The target was a Clan AA aspartic protease from Candidatus Gottesmanbacteria.

Target sequence: MIYLSASHHPHAKVHVKFNNTWSTVDCLIDTGFSSGIALPVKYLSLINERAKWRQSFELADGSLVELDVYKLSIRYADKTKIVSAIFSQGKDALLGVEFLDGYSLFLDLKNYKVSLS

Starting nanobody (VHH), numbered sequentially rather than by an antibody scheme: EVQLVESGGGLVQPGGSLRLSCAASGFTLSNYRMAWFRQAPGKEREGVSGIRISDGSTYYADSVKGRFTISSDNAKNTVYLQMNSLRPEDTAVYYCARTKYPSDYRSPFVIFDYWGKGTLVTVSS

Modelled complex:
């Protein structure tokens, strides 16, 4: 399901595979985020996978960090895609360009419509 | 083609100073975020200092605050790291890095995807 929040931010409810279980995660669609998904760190305990590599990031406050990068399966509209995932102290999940590649994102703030196809 | 070439590393005594340079080609600095990272043997790479060229805002890791200064010369397409009061624990290969995207807005996670080959700094008596 894809929708605009009350504050007009685009959201998608996607299914994320944690170990052997699919869970629905409500994500902010963030075209400024390059990776596939960023998840609150509380979800890290639900996976049994090892990190695939580490990568350097600048955070919103300008600080420089190294974060573990994972590969996770995300399902949306009966399609499954494996993407890069990071875990953060933030409370919100973000859906980034690596996931969105291959879709057409339509955002109409005049008519309050959003689609991802 | 994006290239970053570091220079200015060398051997220096504790308390000494060095100035590192990162000569950039294939892009214009003004639209990017640039940073210095370092990696000592057997240790994890760590961020040292960053600069957003568009507004000049800077970041310093706690371990280098007050001793290191990042700057840029946009006319020369070059980023600098002035390192003063050097300590043995500053010994590392120093890498210049650029963000993946040309962006002037804040994002919660901005990837560094272009890297130089590094320049070695050794602080030893």
């Amino acid at each position: 399901m894809i929708y605009l929040s009350a504050s007009h931010h685009p959201h998608a409810k996607v299914h994320v595979k944690f170990n052997n279980t699919w869970s629905t995660v409500d994500c902010l669609i963030d075209t400024g985020f390059s990776s596939g998904i960023a998840l609150p760190v509380k979800y890290l305990s639900l996976i049994n996978e090892r990190a695939k590599w580490r990568q350097s990031f600048e955070l919103a406050d300008g600080s420089l960090v190294e974060l573990d990068v994972y590969k996770l399966s995300i399902r949306y509209a009966d399609k499954t895609k494996i993407v890069s995932a990071i875990f953060s102290q933030g409370k919100d999940a973000l859906l980034g360009v690596e996931f969105l590649d291959g879709y057409s994102l339509f955002l109409d703030l005049k008519n309050y419509k959003v689609s991802l196809s | 083609e994006v290239q970053l070439v570091e220079s200015g590393g060398g051997l220096v005594q504790p308390g000494g100073s060095l100035r590192l340079s990162c000569a950039a080609s294939g892009f214009t600095l003004s639209n990017y975020r640039m940073a210095w990272f370092r990696q000592a043997p057997g240790k994890e790479r760590e961020g040292v200092s960053g600069i957003r060229i568009s507004d000049g805002s800077t970041y310093y890791a706690d371990s280098v605050k007050g001793r290191f200064t990042i700057s840029s010369d946009n006319a020369k397409n070059t980023v600098y790291l002035q390192m003063n009061s050097l300590r043995p624990e500053d010994t590392a290969v120093y890498y210049c890095a650029r963000t993946k995207y040309p962006s002037d807005y804040r994002s919660p996670f901005v990837i560094f995807d272009y890297w130089g080959k590094g320049t070695l700094v050794t602080v030893s008596s």

All structures and binding effects described here came from computational prediction, not from measurement.

The first design combined P108K, I111P and F112M in the binder's CDR3. P108 had rested on target L94, and I111 on target S34, Q55 and F57. F112 had paired its backbone with target S56 while packing against S56, F57, E58 and L64. The design scored level with the starting nanobody, which remained the running best. K108 formed a salt bridge with target D30, P111 kept only F57, and M112 retained the backbone pairing but lost E58 and L64. Polar gains may have offset the lost packing.

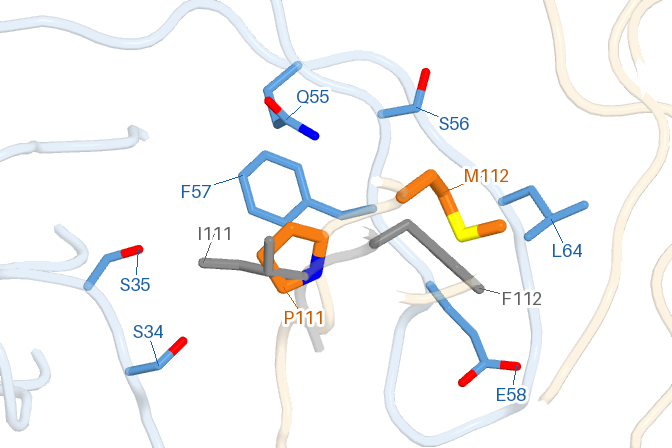
F112M and I111P near target S56, F57 and L64, with old side chains in gray, new ones in orange and target residues in blue. These views use one predicted model apiece and draw its polar contacts as dashes; some don't hold up in repeat predictions, and the text doesn't count them.

R106Y replaced a CDR3 arginine that lay against target A60 and hydrogen-bonded to its backbone. Computed binding was essentially unchanged. The tyrosine only grazed A60, suggesting that the arginine's hydrogen bond had contributed little.

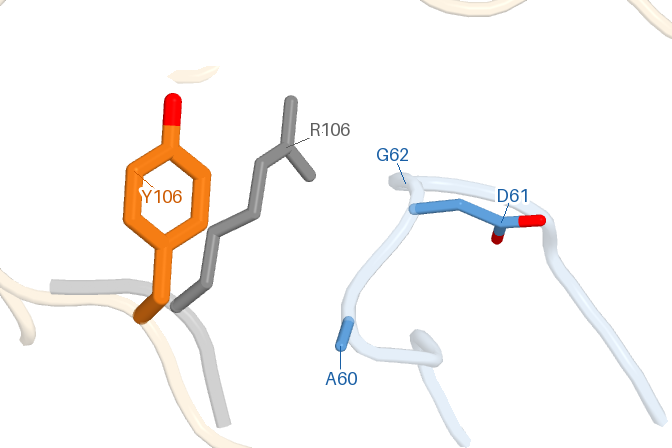
R106Y beside target A60, D61 and G62.

Y105D altered the neighboring residue, which made only slight contact with target G32. This design ranked alongside the running best. The aspartate had no consistent partner on the target, but there had apparently been little to lose.

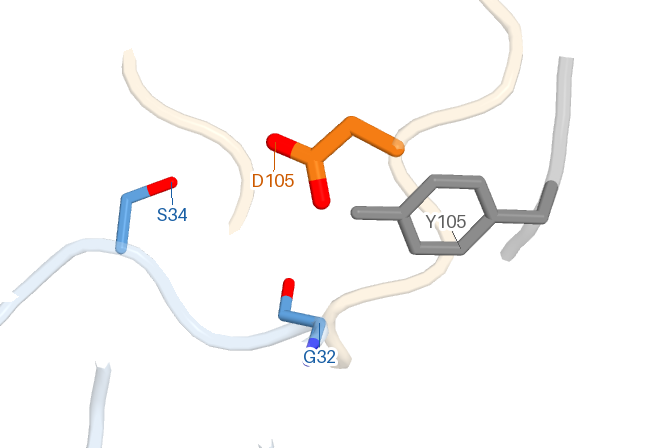
Y105D near target G32 and S34, with the old binder laid onto the new pose.

S107G removed a CDR3 side chain from a residue that hydrogen-bonded to the backbone of target G32. Predicted binding was stronger, and the design became the running best. G107 itself scarcely reached G32, but binder Y105 now bonded to that backbone and P108 gained packing against target F33, while F109 lost target L94. Glycine permits backbone angles that other residues disfavor, and it probably let the loop settle more comfortably.

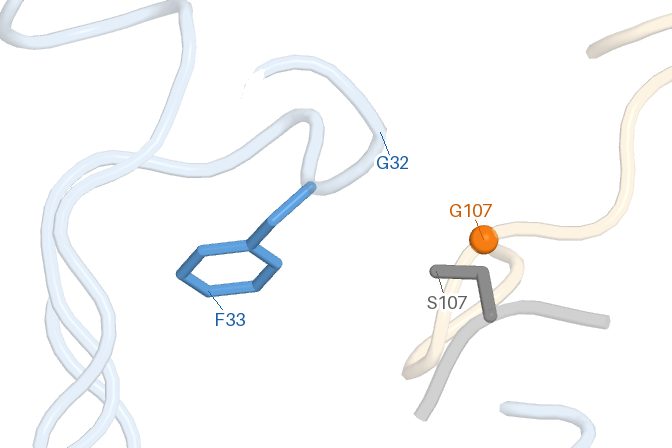
S107G next to target G32 and F33.

F112I exchanged the ring that covered target S56, F57, E58 and L64 for a branched aliphatic group. The ranking did not shift appreciably. I112 kept the position's hydrogen bonds to target Q55 and S56 and its packing on S56 and F57, but fell short of E58 and L64. A moderately large hydrophobic side chain thus seemed sufficient.

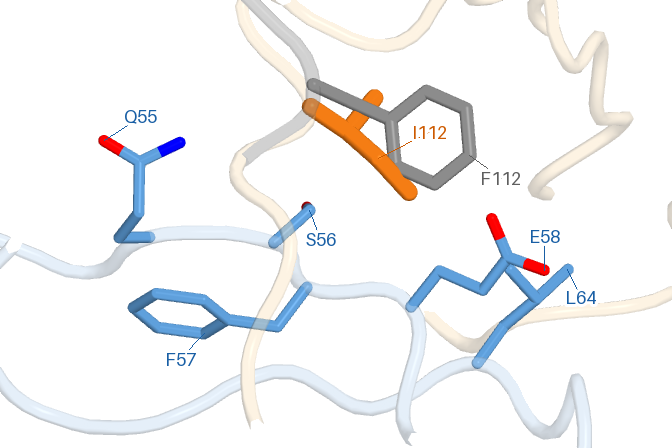
F112I against target Q55 through E58 and L64.

V110I enlarged a CDR3 residue whose main chain was hydrogen-bonded to that of target E58. It scored about the same as the running best. The bond persisted and the extra carbon found no new contact, as expected for a position that engaged the target through its backbone.

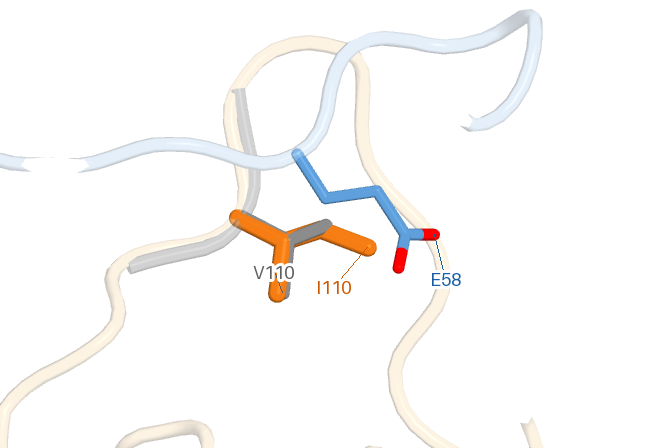
V110I opposite target E58.

Y105K replaced the tyrosine, which by now lay on target G32 and hydrogen-bonded to both the G32 backbone and S34. Computed binding held steady. The lysine made no lasting contact, so the tyrosine's bonds appeared dispensable and were unlikely to explain the gain from S107G.

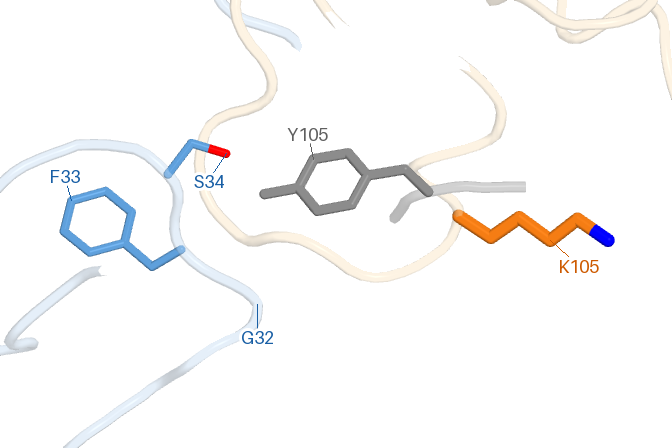
Y105K near target G32, F33 and S34.

The next design joined Y101R, F109L and F112I, all in CDR3. Y101 had brushed target S34, and F112 had covered the target's Q55–E58 strand and L64. F109 had sat in a largely hydrophobic pocket formed by target F33, F57, L59, L67, I86 and S88. The combination ranked worse than the running best. R101 bonded to the target G32 backbone, but L109 reached only F33, F57 and I86. I112 lost Q55, E58 and L64, and binder P108 came away from F33. Because F112I alone had been neutral, an underfilled pocket at 109 was a plausible cause, although Y101R could not be excluded.

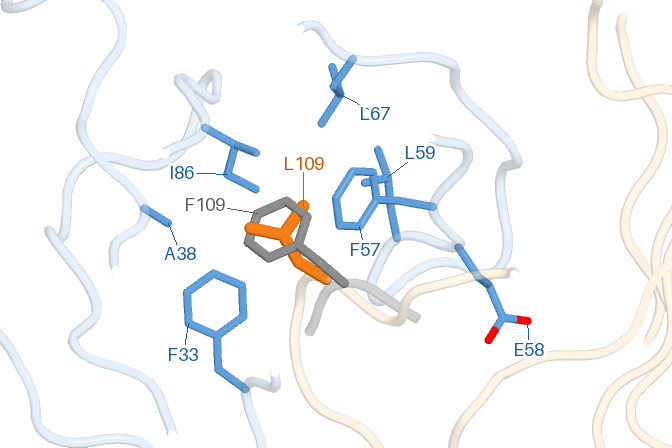
F109L among target F33, F57, L59, L67 and I86.

Y105F, G107A and P108M were then introduced together. Y105 had bonded to target G32 and S34, G107 had lightly touched G32, and P108 had packed against target F33 and L94. Predicted binding was much weaker. F105 kept only its packing on G32, while A107 and M108 both made backbone hydrogen bonds with target A60. M108 touched L94 but not F33, and binder F109 regained L94. Replacing both glycine and proline probably reshaped the turn leading into F109 at a cost the new bonds did not repay, though no single substitution could be blamed.

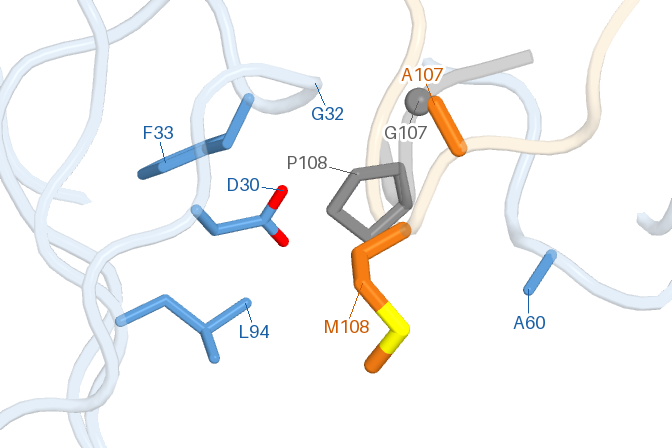
P108M and G107A near target G32, F33, A60 and L94.

Another design carried P108G, I111P and F112A. The original residues had contacted target F33 and L94 (P108), Q55 and F57 (I111), and the Q55–E58 strand and L64 (F112). It scored far below the running best. No reliable binding orientation was predicted, so new contacts could not be assigned. I111P had been tolerated in the first design, which cast more suspicion on the lost rigidity at 108 and the lost hydrophobic bulk at 112.

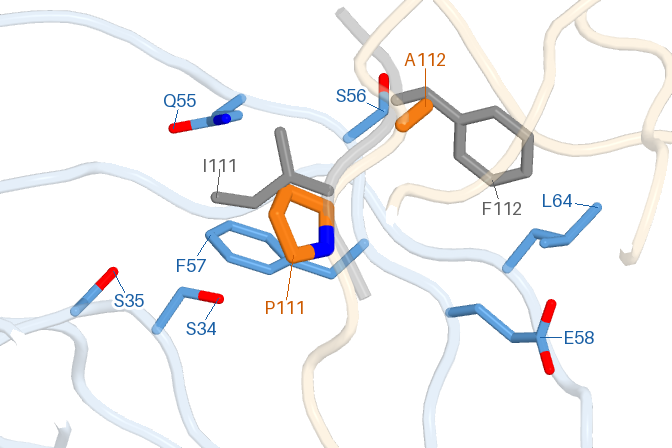
F112A and I111P near target S56, F57, E58 and L64.

R106H, I111P and D113A formed the next set of CDR3 substitutions. I111 had packed against target Q55 and F57, whereas neither R106 nor D113 had a stable contact in the running best. Computed binding went up, and all three were carried forward. P111 touched the same target residues as the isoleucine, and H106 and A113 remained unengaged, so the contacts did not explain the gain. Proline may have stiffened the segment paired with the target strand, but its effect was not isolated.

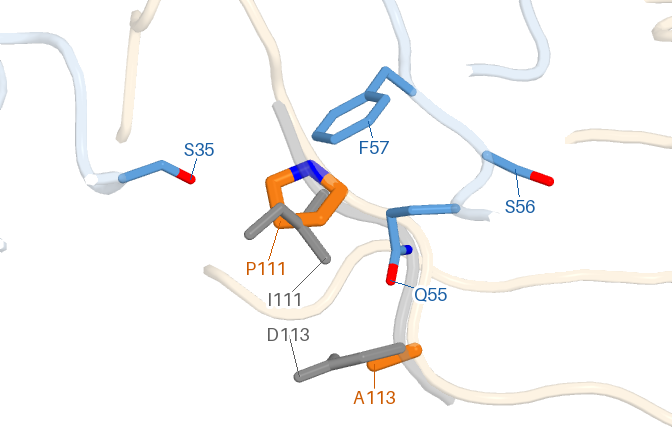
I111P and D113A near target Q55, S56 and F57.

N31D placed a negative charge in CDR1, at a residue with no regular contact with the target. The design ranked neither better nor worse. The aspartate also stayed clear, consistent with a position outside the interface.

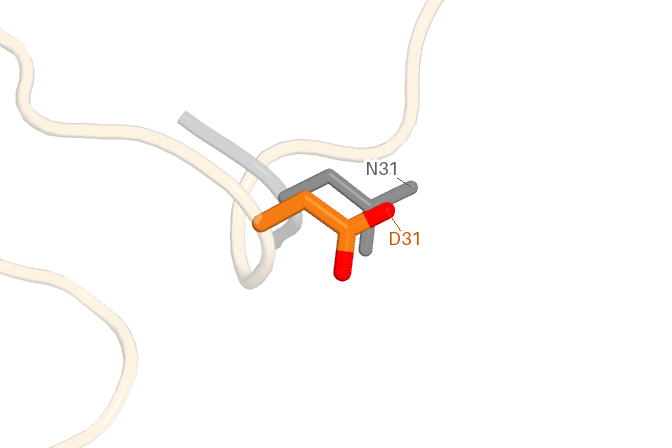
N31D, with no target residue close enough to be drawn.

F112K put a positive charge in place of the ring lying across target S56, F57, E58 and L64. Computed binding went down sharply, and the complex could no longer be modelled with confidence. Although target E58 offered a possible partner, partly burying a charged amine probably cost too much at a site that had accepted isoleucine.

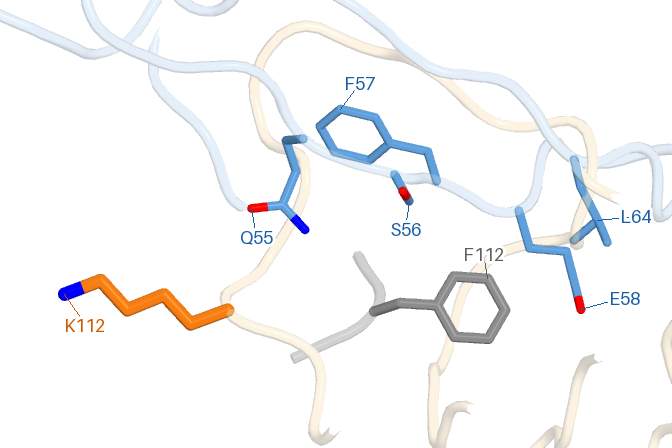
F112K near target S56, F57, E58 and L64, with the variant laid onto the earlier design's pose.

G50S in CDR2 was combined with Y101F and P111N in CDR3. G50 had just reached target L64, Y101 had rested on target S34, and P111 on target Q55 and F57. This design ranked far worse than the running best, and the prediction gave no dependable placement of the binder. Asparagine may have suited the F57 surface poorly, or serine may have crowded L64, but the three effects could not be separated.

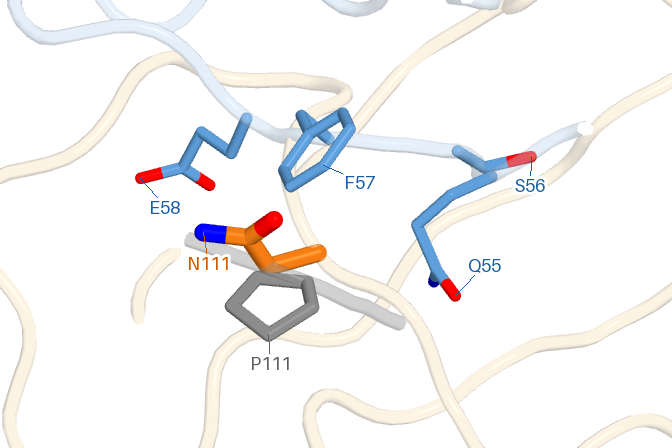
P111N near target Q55 through E58, with the variant laid onto the earlier design's pose.

D104S removed a negative charge from a CDR3 residue that had no persistent contact with the target. The design scored above the running best and replaced it. The serine made no contact either, leaving the gain without a direct explanation. A change in the loop's preferred shape or local electrostatics was possible.

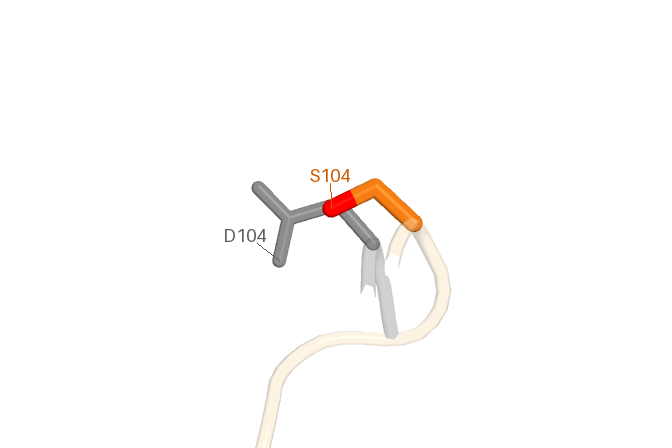
D104S, with no target residue near enough to be shown.

F112D substituted a short acidic side chain for the phenylalanine that covered target S56, F57, E58 and L64. Predicted binding was far weaker, and no trustworthy arrangement of the complex emerged. Aspartate offered little nonpolar surface and might have been repelled by E58. Since lysine had a similar effect, loss of hydrophobic character was a likelier cause than the sign of the charge.

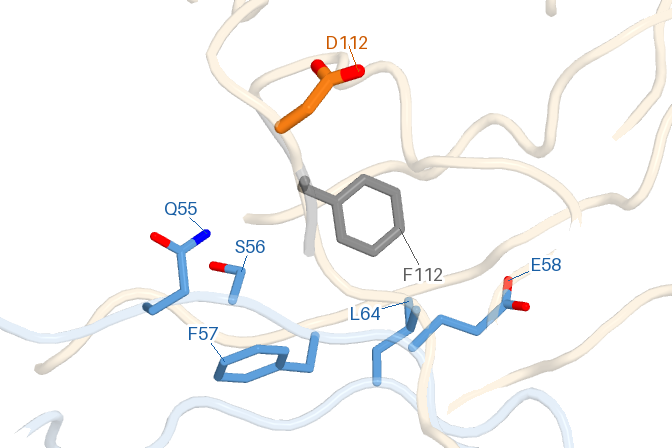
F112D near target S56, F57, E58 and L64, with the variant laid onto the earlier design's pose.

G107H added a ring at the glycine that only skimmed target G32. It scored below the running best. The histidine packed against G32, but the extra contact apparently did not compensate for the loss of glycine's conformational freedom, in keeping with the earlier preference for glycine over serine.

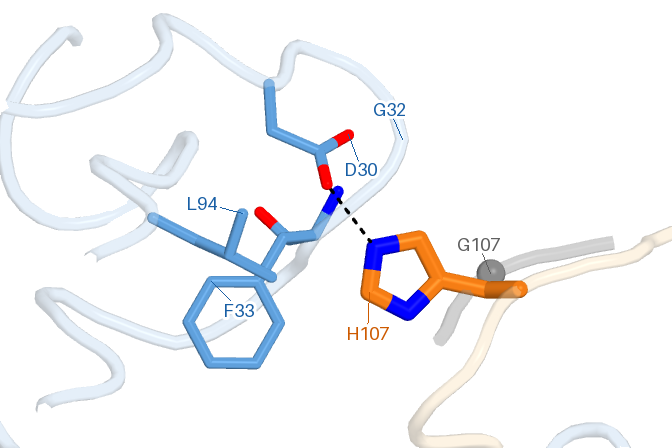
G107H near target D30, G32, F33 and L94.

The best design overall carried D104S, R106H, S107G, I111P and D113A, all in CDR3. It ranked far better than the starting nanobody, and its interface was predicted with confidence.

Final sequence: EVQLVESGGGLVQPGGSLRLSCAASGFTLSNYRMAWFRQAPGKEREGVSGIRISDGSTYYADSVKGRFTISSDNAKNTVYLQMNSLRPEDTAVYYCARTKYPSSYHGPFVPFAYWGKGTLVTVSS

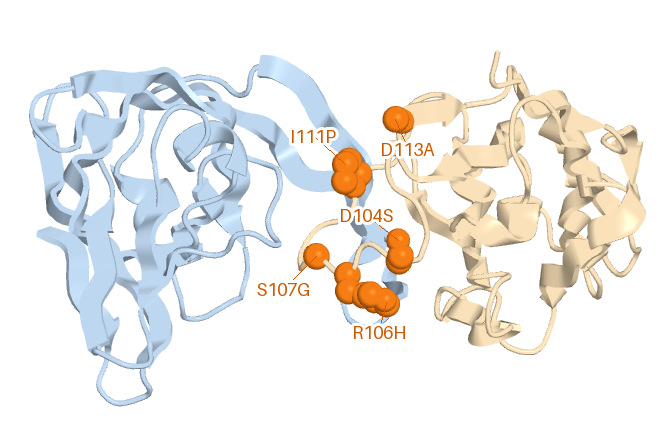
The final complex, with the target in pale blue, the binder in pale orange and the side chains that differ from the start as orange spheres.

The predictions favored a CDR3 that ran along the target's Q55–E58 strand and filled the adjacent pocket. Binder positions 110 and 112 supplied backbone hydrogen bonds to that strand, with valine or isoleucine acceptable at 110. Position 112 called for a sizeable hydrophobic side chain: phenylalanine or isoleucine, or methionine as tested in combination. Phenylalanine at 109 reached across the pocket of target F33, F57, L59, L67, I86 and S88. Glycine was preferred at 107, and the best design had prolines at 108 and 111, resting on target F33 and F57 respectively. Serine was favored over aspartate at 104, while the single substitutions tried at 31, 105 and 106 mattered little.

Outside CDR3, binder R33, E44 and R45 formed salt bridges with target E58, R54 and E66, respectively. Binder A35, F37 and Y59 packed around target L64, and W115 lay on target S56. These positions were never varied, so their importance remained untested. The predictions argued most clearly against a charge at 112 and against replacing G107. On the less direct evidence of combined substitutions, they also disfavored smaller side chains at 109 or 112 and remodelling of the G107–P108 turn.